The target is an Asp23 family protein (cell envelope-related function) from Actinomycetes.

Target sequence: MNSGNADDLRGAHAERIAEAVLGHPCVVRLDGGEHGTVATYLPGRRVTGVRVDPDGVGTAEVCVVLRLLRPVPELVDEIRAGLREVVGDSPVDVTVADVLTPDEPEEPPRTAGDRGELTE

Starting nanobody, numbered sequentially along the chain: EVQLVESGGGLVQPGRSLTLSCAASGSTLSDLTMGWYRQAPGKQRELVAAIGKVSTIYADSVKGRFTISRDNAKNSIYLQMNSLRPEDTALYYCAREDEDTGVFDYWGQGTQVTVSS

The two are predicted to dock like this:
């Protein structure tokens, strides 16, 4: 058994999952969960917010902080759909650790001077 | 300082197309989440489209008609708007996330799109 190659493959898989999740506009960051338990541990490092079983089978888990661009169930469905090309039909548990609401200004910023065309 | 400048708005007939541009200065847009919002008179500002590093999201009212894209070499994002309707009339804003908080804290001045016969 070559444990170095197995760790390389598991690490690459976890990193591909992390990249796909972080690439969605609603994902602010990955999160390790309430007790830091959502992670893939590797020699000398870890992939926080992505848990992949050592044998590469079973359910992967991701834990995220979301930007509330649309209802959370729809965002979770989109994250799962974006992961299909990485995990195929394997199930993925998506945990939402926190949700950030948009900080919407009620009006566009108004500035004196060169921006006199603001409308309401 | 980050500045976002929209352009490309105008008056167009229903069924026609427009492309909006948002050019950034003061920082690179690569990998940052950005979006297009719009606000019509008497309505709240609403998300139109957002682009992350690998994927995009659209409001239901514009799916299939609008396309958001990014050109890192020009430090810009775009909104291609096809099959425009009078209901798309609004002031369109470009927005960018703050890297630390994830909140859309940087906004442009907006560009007006008017769709009318």
């Amino acid at each position: 058994m070559n444990s170095g190659n197995a760790d390389d493959l598991r690490g690459a898989h976890a990193e591909r999952i992390a990249e796909a999740v972080l690439g969605h506009p609603c994902v602010v960051r990955l999160d390790g969960g309430e007790h830091g338990t959502v992670a893939t541990y590797l020699p000398g490092r870890r992939v926080t917010g992505v848990r992949v079983d050592p044998d590469g089978v079973g359910t992967a888990e991701v834990c995220v902080v979301l930007r509330l661009l649309r209802p959370v169930p729809e965002l979770v469905d989109e994250i799962r759909a974006g992961l299909r090309e990485v995990v195929g039909d394997s199930p993925v548990d998506v945990t939402v650790a926190d949700v950030l609401t948009p900080d919407e200004p009620e009006e566009p910023p108004r500035t004196a001077g060169d921006r006199g065309e603001l409308t309401e | 300082e980050v500045q976002l400048v929209e352009s490309g708005g105008g008056l167009v007939q229903p069924g026609r197309s427009l492309t909006l541009s948002c050019a950034a200065s003061g920082s690179t847009l690569s990998d940052l989440t950005m979006g297009w919002y719009r606000q019509a008179p008497g309505k709240q500002r609403e998300l139109v489209a957002a682009i992350g590093k690998v994927s995009t999201i659209y409001a239901d009212s514009v799916k299939g008609r609008f396309t958001i894209s990014r050109d890192n070499a020009k430090n810009s994002i775009y909104l291609q708007m096809n099959s425009l309707r009078p209901e798309d009339t609004a002031l369109y804003y470009c927005a960018r996330e703050d890297e630390d908080t994830g909140v859309f804290d940087y906004w442009g001045q907006g560009t007006q799109v008017t769709v009318s016969s």

None of these binders was made or tested, and all structures and outcomes are computed predictions.

Q: What happens when the binder's threonine 33 changes to methionine in CDR1, and isoleucine 57 to tyrosine in CDR2?

A: Predicted affinity falls sharply. In the starting design, Thr33 rests against the target's Pro25 and Arg67, and Ile57 against its Pro25, Leu69 and Arg70. The bulkier candidate cannot be placed reliably, and neither edit can be blamed alone.

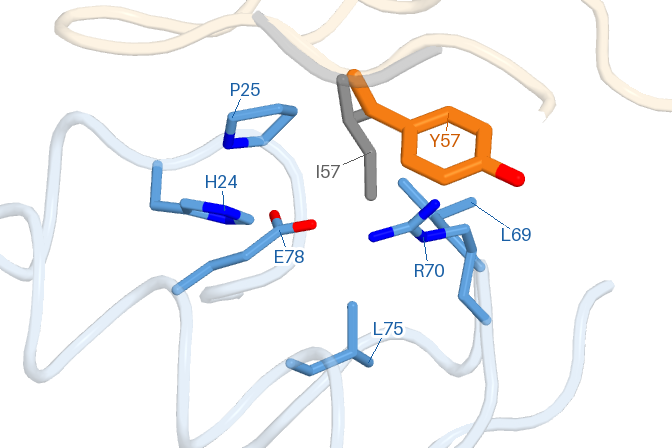
Isoleucine 57 (gray) to tyrosine (orange), overlaid on the earlier pose near target Pro25, Leu69 and Arg70 (blue). Here and below, any dashes link polar atoms that lie close in one sampled model; the text goes by what most predictions agree on, which may be fewer bonds.

Q: How about threonine 33 to leucine, with glutamate 97 to aspartate in CDR3?

A: The calculation strongly disfavors the pair and finds no trustworthy binding mode. Both original residues meet target Arg67, Glu97 through a salt bridge, so the edits may disturb the same spot.

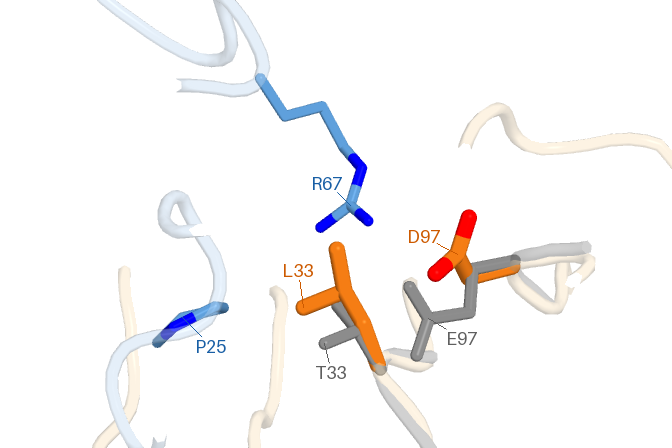
Threonine 33 to leucine and glutamate 97 to aspartate, overlaid on the earlier pose near target Pro25 and Arg67.

Q: And threonine 33 to glutamine, with lysine 53 to asparagine in CDR2?

A: This candidate badly underperforms in silico. Lys53 bonds to target Gly23 backbone to backbone, which asparagine could also do in principle. The new structure is too uncertain to show what is lost.

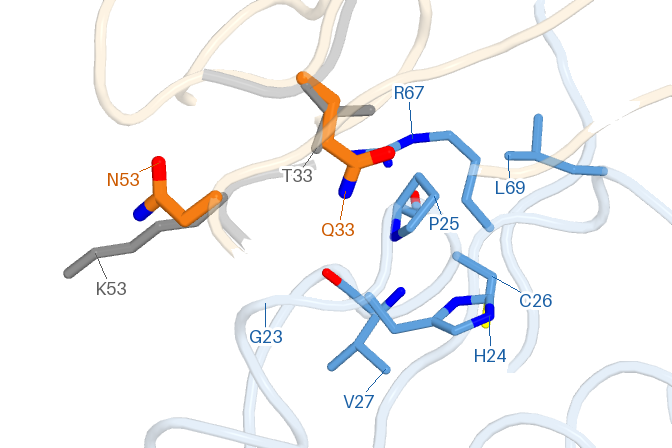
Threonine 33 to glutamine and lysine 53 to asparagine, overlaid on the earlier pose near target Gly23, Pro25 and Arg67.

Q: What does isoleucine 57 to leucine do?

A: It is predicted to stabilize the complex, and the candidate becomes the running best. Leu57 stays against the target's Leu69 and Arg70, leaves Pro25, and reaches His24 and Glu78. Moving the branch farther from the backbone may fit this surface better while preserving hydrophobic character.

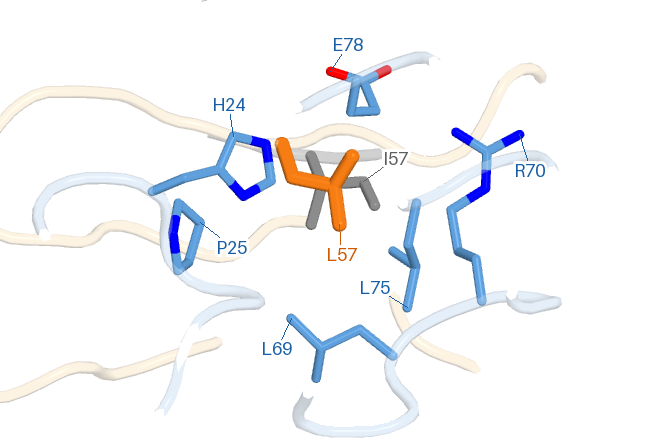
Isoleucine 57 to leucine, with target His24, Leu69, Arg70 and Glu78.

Q: With Leu57 in place, how does serine 55 to arginine in CDR2 fare?

A: The edit is predicted to be harmful and is dropped. Arg55 keeps serine's backbone hydrogen bond to target Gly23 and adds packing against His24. The binder also shifts, bringing its Val103 against target Pro102 and its Phe104 into a backbone bond with target Asp103. These gains do not explain the decline.

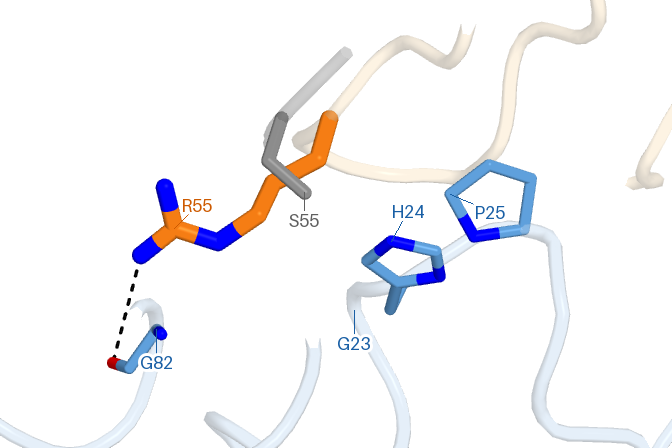
Serine 55 to arginine, with target Gly23, His24 and Pro25.

Q: What about the neighboring edit, valine 54 to leucine?

A: Predicted affinity rises, and Leu54 joins the running best. Like valine, it lies against target Gly23 and bonds to its backbone, but it also reaches Glu19 in the same helix. The longer nonpolar side chain probably covers more of the helix surface.

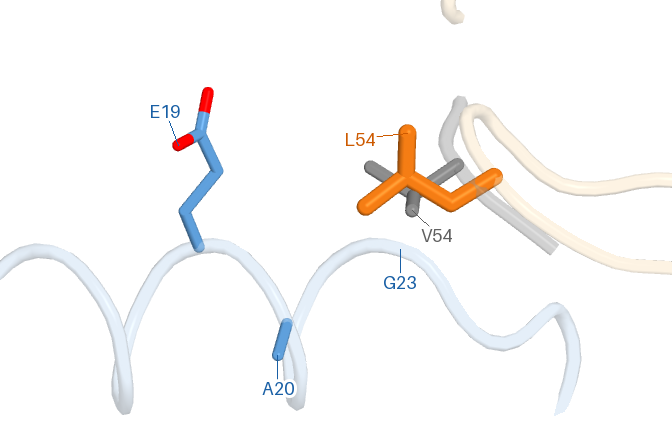
Valine 54 to leucine, with target Glu19, Ala20 and Gly23.

Q: What follows from threonine 33 to histidine on its own?

A: It is predicted to destabilize the complex severely, so Thr33 stays. No dependable arrangement emerges. The space beside the target's Pro25 and Arg67 may be too tight for a ring, an inference consistent with the other large replacements here.

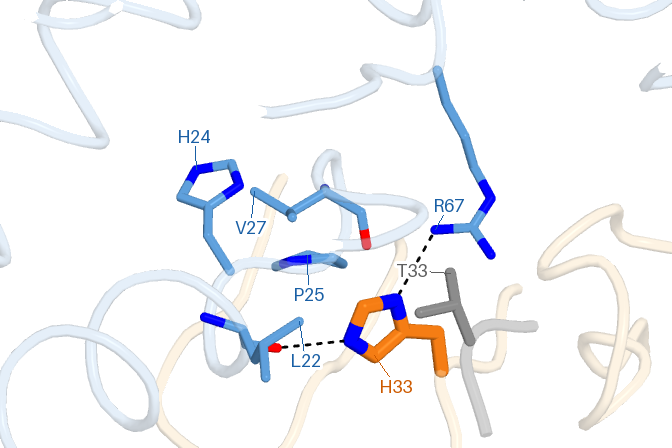
Threonine 33 to histidine, with target His24, Pro25 and Arg67.

Q: How does the design respond to tyrosine 58 to arginine in CDR2?

A: The edit is predicted to be harmless but no real help, so the running best keeps Tyr58. Either residue hydrogen-bonds to target Arg70 through its own backbone, which may be why the side chain matters little.

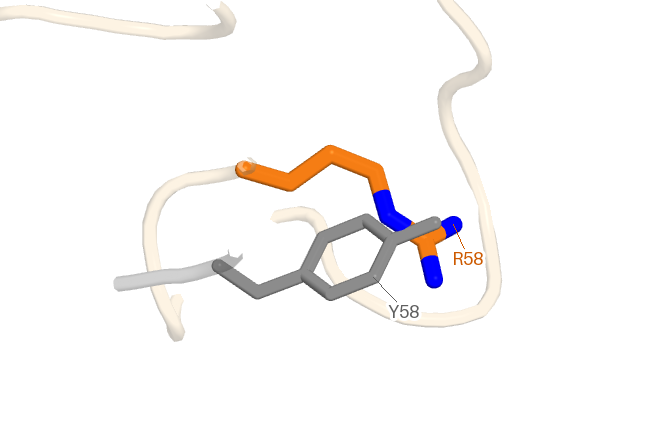
Tyrosine 58 to arginine, with no target residue near enough to draw.

Q: In CDR3, what comes of phenylalanine 104 to leucine plus aspartate 105 to alanine?

A: The calculation favors the pair, and both are carried forward. Leu104 retains phenylalanine's packing against the target's Arg67 and Pro102 and adds a backbone bond with Asp103. Asp105 had no lasting contact, whereas Ala105 just grazes target Asp103.

Elsewhere, binder Thr33 gains a hydrogen bond to target Arg67, binder Glu97 packs against that arginine, and binder Leu47 meets target Arg70. A close approach of like charges, binder Asp60 and target Glu74, disappears. Removing a negative charge near the target's acidic loop may help, but neither edit can take sole credit.

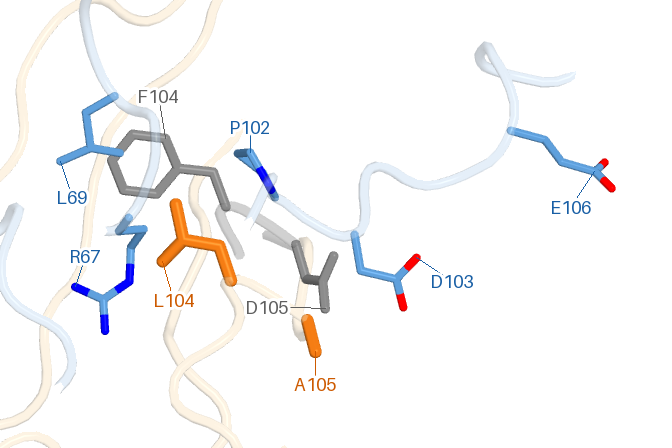
Phenylalanine 104 to leucine and aspartate 105 to alanine, with target Arg67, Pro102 and Asp103.

Q: What is the effect of threonine 33 to asparagine with leucine 54 to isoleucine?

A: Predicted affinity falls steeply, and neither edit is kept. They put at risk both Thr33's hydrogen bond to target Arg67 and Leu54's reach to target Glu19. Without a credible model of the complex, the cause remains open.

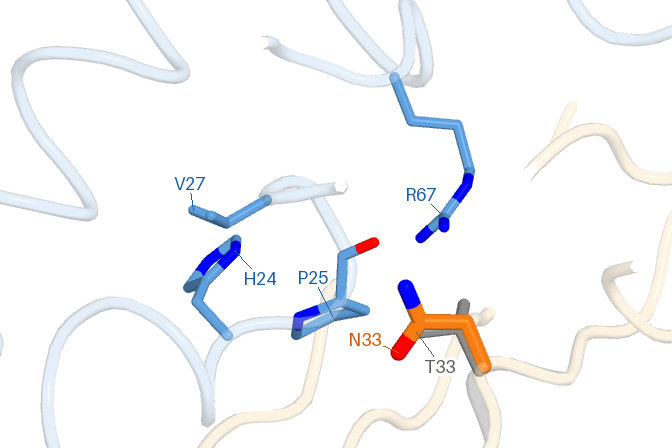
Threonine 33 to asparagine, overlaid on the earlier pose near target Pro25 and Arg67.

Q: How does glycine 52 to serine in CDR2 turn out?

A: It is predicted to be very harmful and is discarded. Gly52 only brushes the target's Gly23 and Pro25, while serine hydrogen-bonds to the Gly23 backbone and presses against Pro25. Binder Leu57 gains contact with that proline, but binder Ala50 loses it. In the framework, Leu47 leaves target Arg70, and Arg45 trades its salt bridge with target Glu104 for simple packing. Even a small side chain here may change how the whole binder sits.

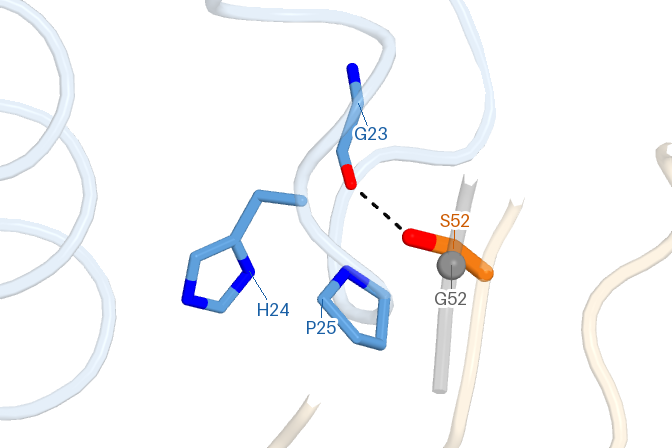
Glycine 52 to serine, with target Gly23, His24 and Pro25.

Q: What about serine 55 to valine?

A: This candidate underperforms the running best in silico. Val55 preserves the backbone bond to target Gly23 and adds packing against the target's Gly23, His24 and Pro25. The contacts offer no clear reason, though the results for valine and arginine suggest that bulk is unwelcome here.

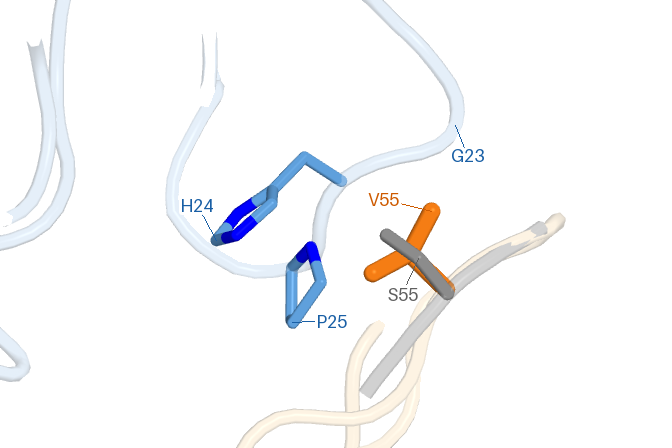
Serine 55 to valine, with target Gly23, His24 and Pro25.

Q: What results from leucine 54 to glutamine together with leucine 104 to histidine?

A: The pair is heavily disfavored by the calculation, and its placement is unresolved. Leu54 covers target Glu19 and Gly23, and Leu104 covers target Arg67 and Pro102. More polar side chains may pack less well at either site, but their effects cannot be separated.

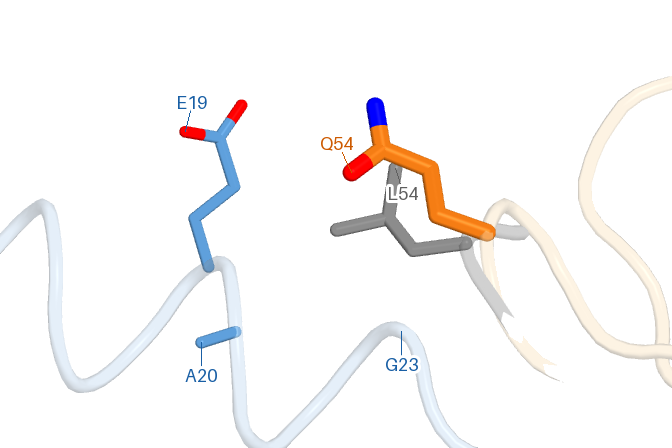
Leucine 54 to glutamine, overlaid on the earlier pose near target Glu19, Ala20 and Gly23.

Q: And serine 55 to alanine, with leucine 104 to phenylalanine?

A: Predicted affinity stays about level, so the running best stands. Ala55 keeps the backbone bond to target Gly23 and touches His24. Phe104 keeps leucine's contacts and adds target Leu69, so the backbone bond with target Asp103 does not require leucine.

Losses elsewhere may offset these additions. Binder Thr33 no longer hydrogen-bonds to target Arg67, binder Leu47 leaves target Arg70, and binder Arg45 packs against target Glu104 without the salt bridge.

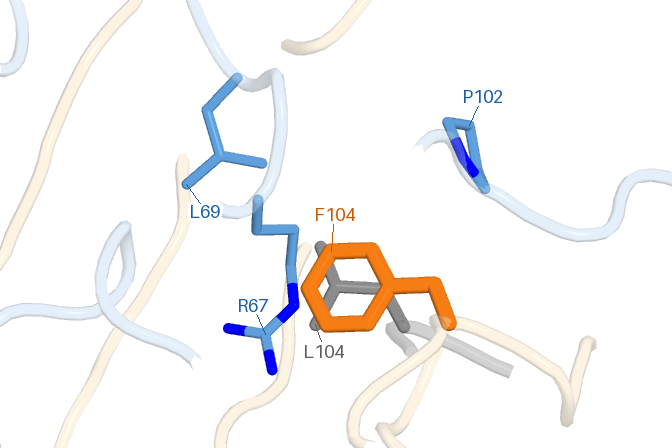
Leucine 104 to phenylalanine, with target Arg67, Leu69 and Pro102.

Q: What does glutamate 97 to aspartate do by itself?

A: It is predicted to destabilize the complex greatly, and Glu97 stays. Glutamate both packs against target Arg67 and forms a salt bridge with it. Aspartate has the same charge but is one carbon shorter and may not reach, though there is no reliable structure to confirm this.

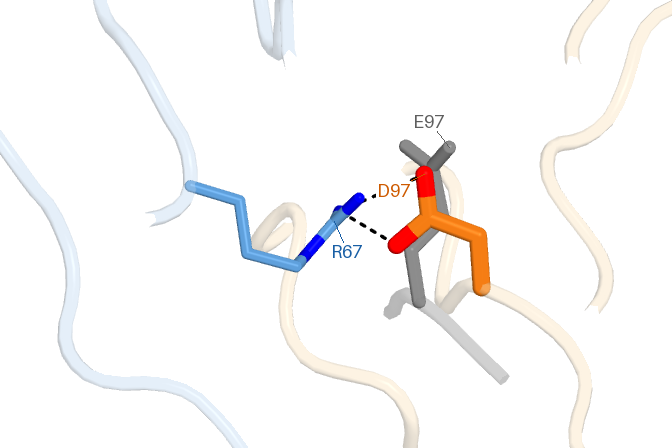
Glutamate 97 to aspartate, with target Arg67.

Q: How does leucine 57 to lysine fare?

A: It underperforms in silico by a wide margin, with no convincing fit to the target. Leu57 sits among the target's His24, Leu69, Arg70 and Glu78. Lysine could in principle pair with that glutamate, but a positive charge probably suits the neighboring leucine and arginine poorly.

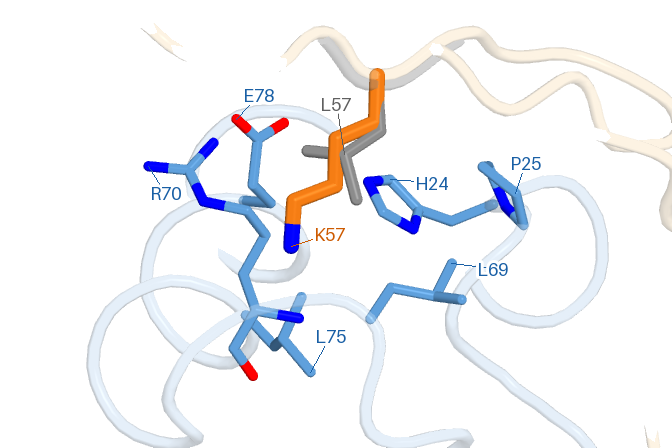
Leucine 57 to lysine, overlaid on the earlier pose near target His24, Leu69, Arg70 and Glu78.

The overall best design carries valine 54 to leucine, isoleucine 57 to leucine, phenylalanine 104 to leucine and aspartate 105 to alanine. It far outperforms the start in silico, and its interface is predicted with confidence.

Final sequence: EVQLVESGGGLVQPGRSLTLSCAASGSTLSDLTMGWYRQAPGKQRELVAAIGKLSTLYADSVKGRFTISRDNAKNSIYLQMNSLRPEDTALYYCAREDEDTGVLAYWGQGTQVTVSS

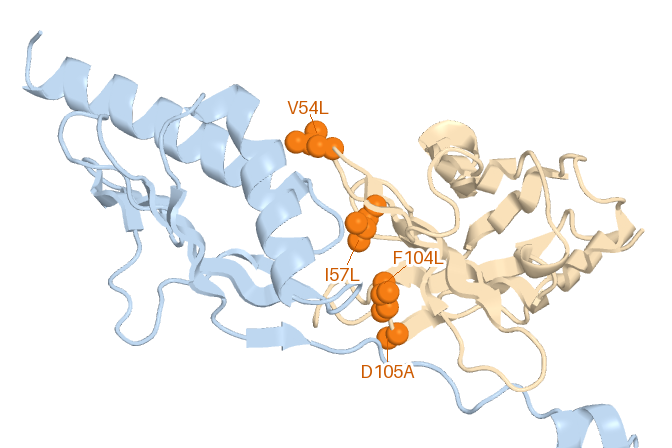
The final complex, with the target pale blue, the binder pale orange and the side chains that differ from the start as orange spheres.

Against this target, the predictions favor a binder that holds target Arg67 with a compact threonine at 33 and a full-length glutamate at 97. In CDR2, the backbone of residues 53 to 55 bonds to target Gly23, and the preferred side chains are leucines at 54 and 57, with glycine at 52 and a small residue at 55. Position 58 acts through its backbone and accepts tyrosine or arginine.

Along the target's loop from Pro102 to Glu107, the calculation favors a hydrophobic binder residue at 104 accompanied by alanine at 105. The binder's Val103 and its framework residues Gln39, Arg45 and Trp107 also engage this loop, while Leu47 and Asp60 meet target Arg70.

The predictions argue against enlarging binder positions 33, 52 or 55, shortening Glu97, or placing lysine at 57. They also show that extra local contacts need not improve a design, so each edit should be judged across the whole interface.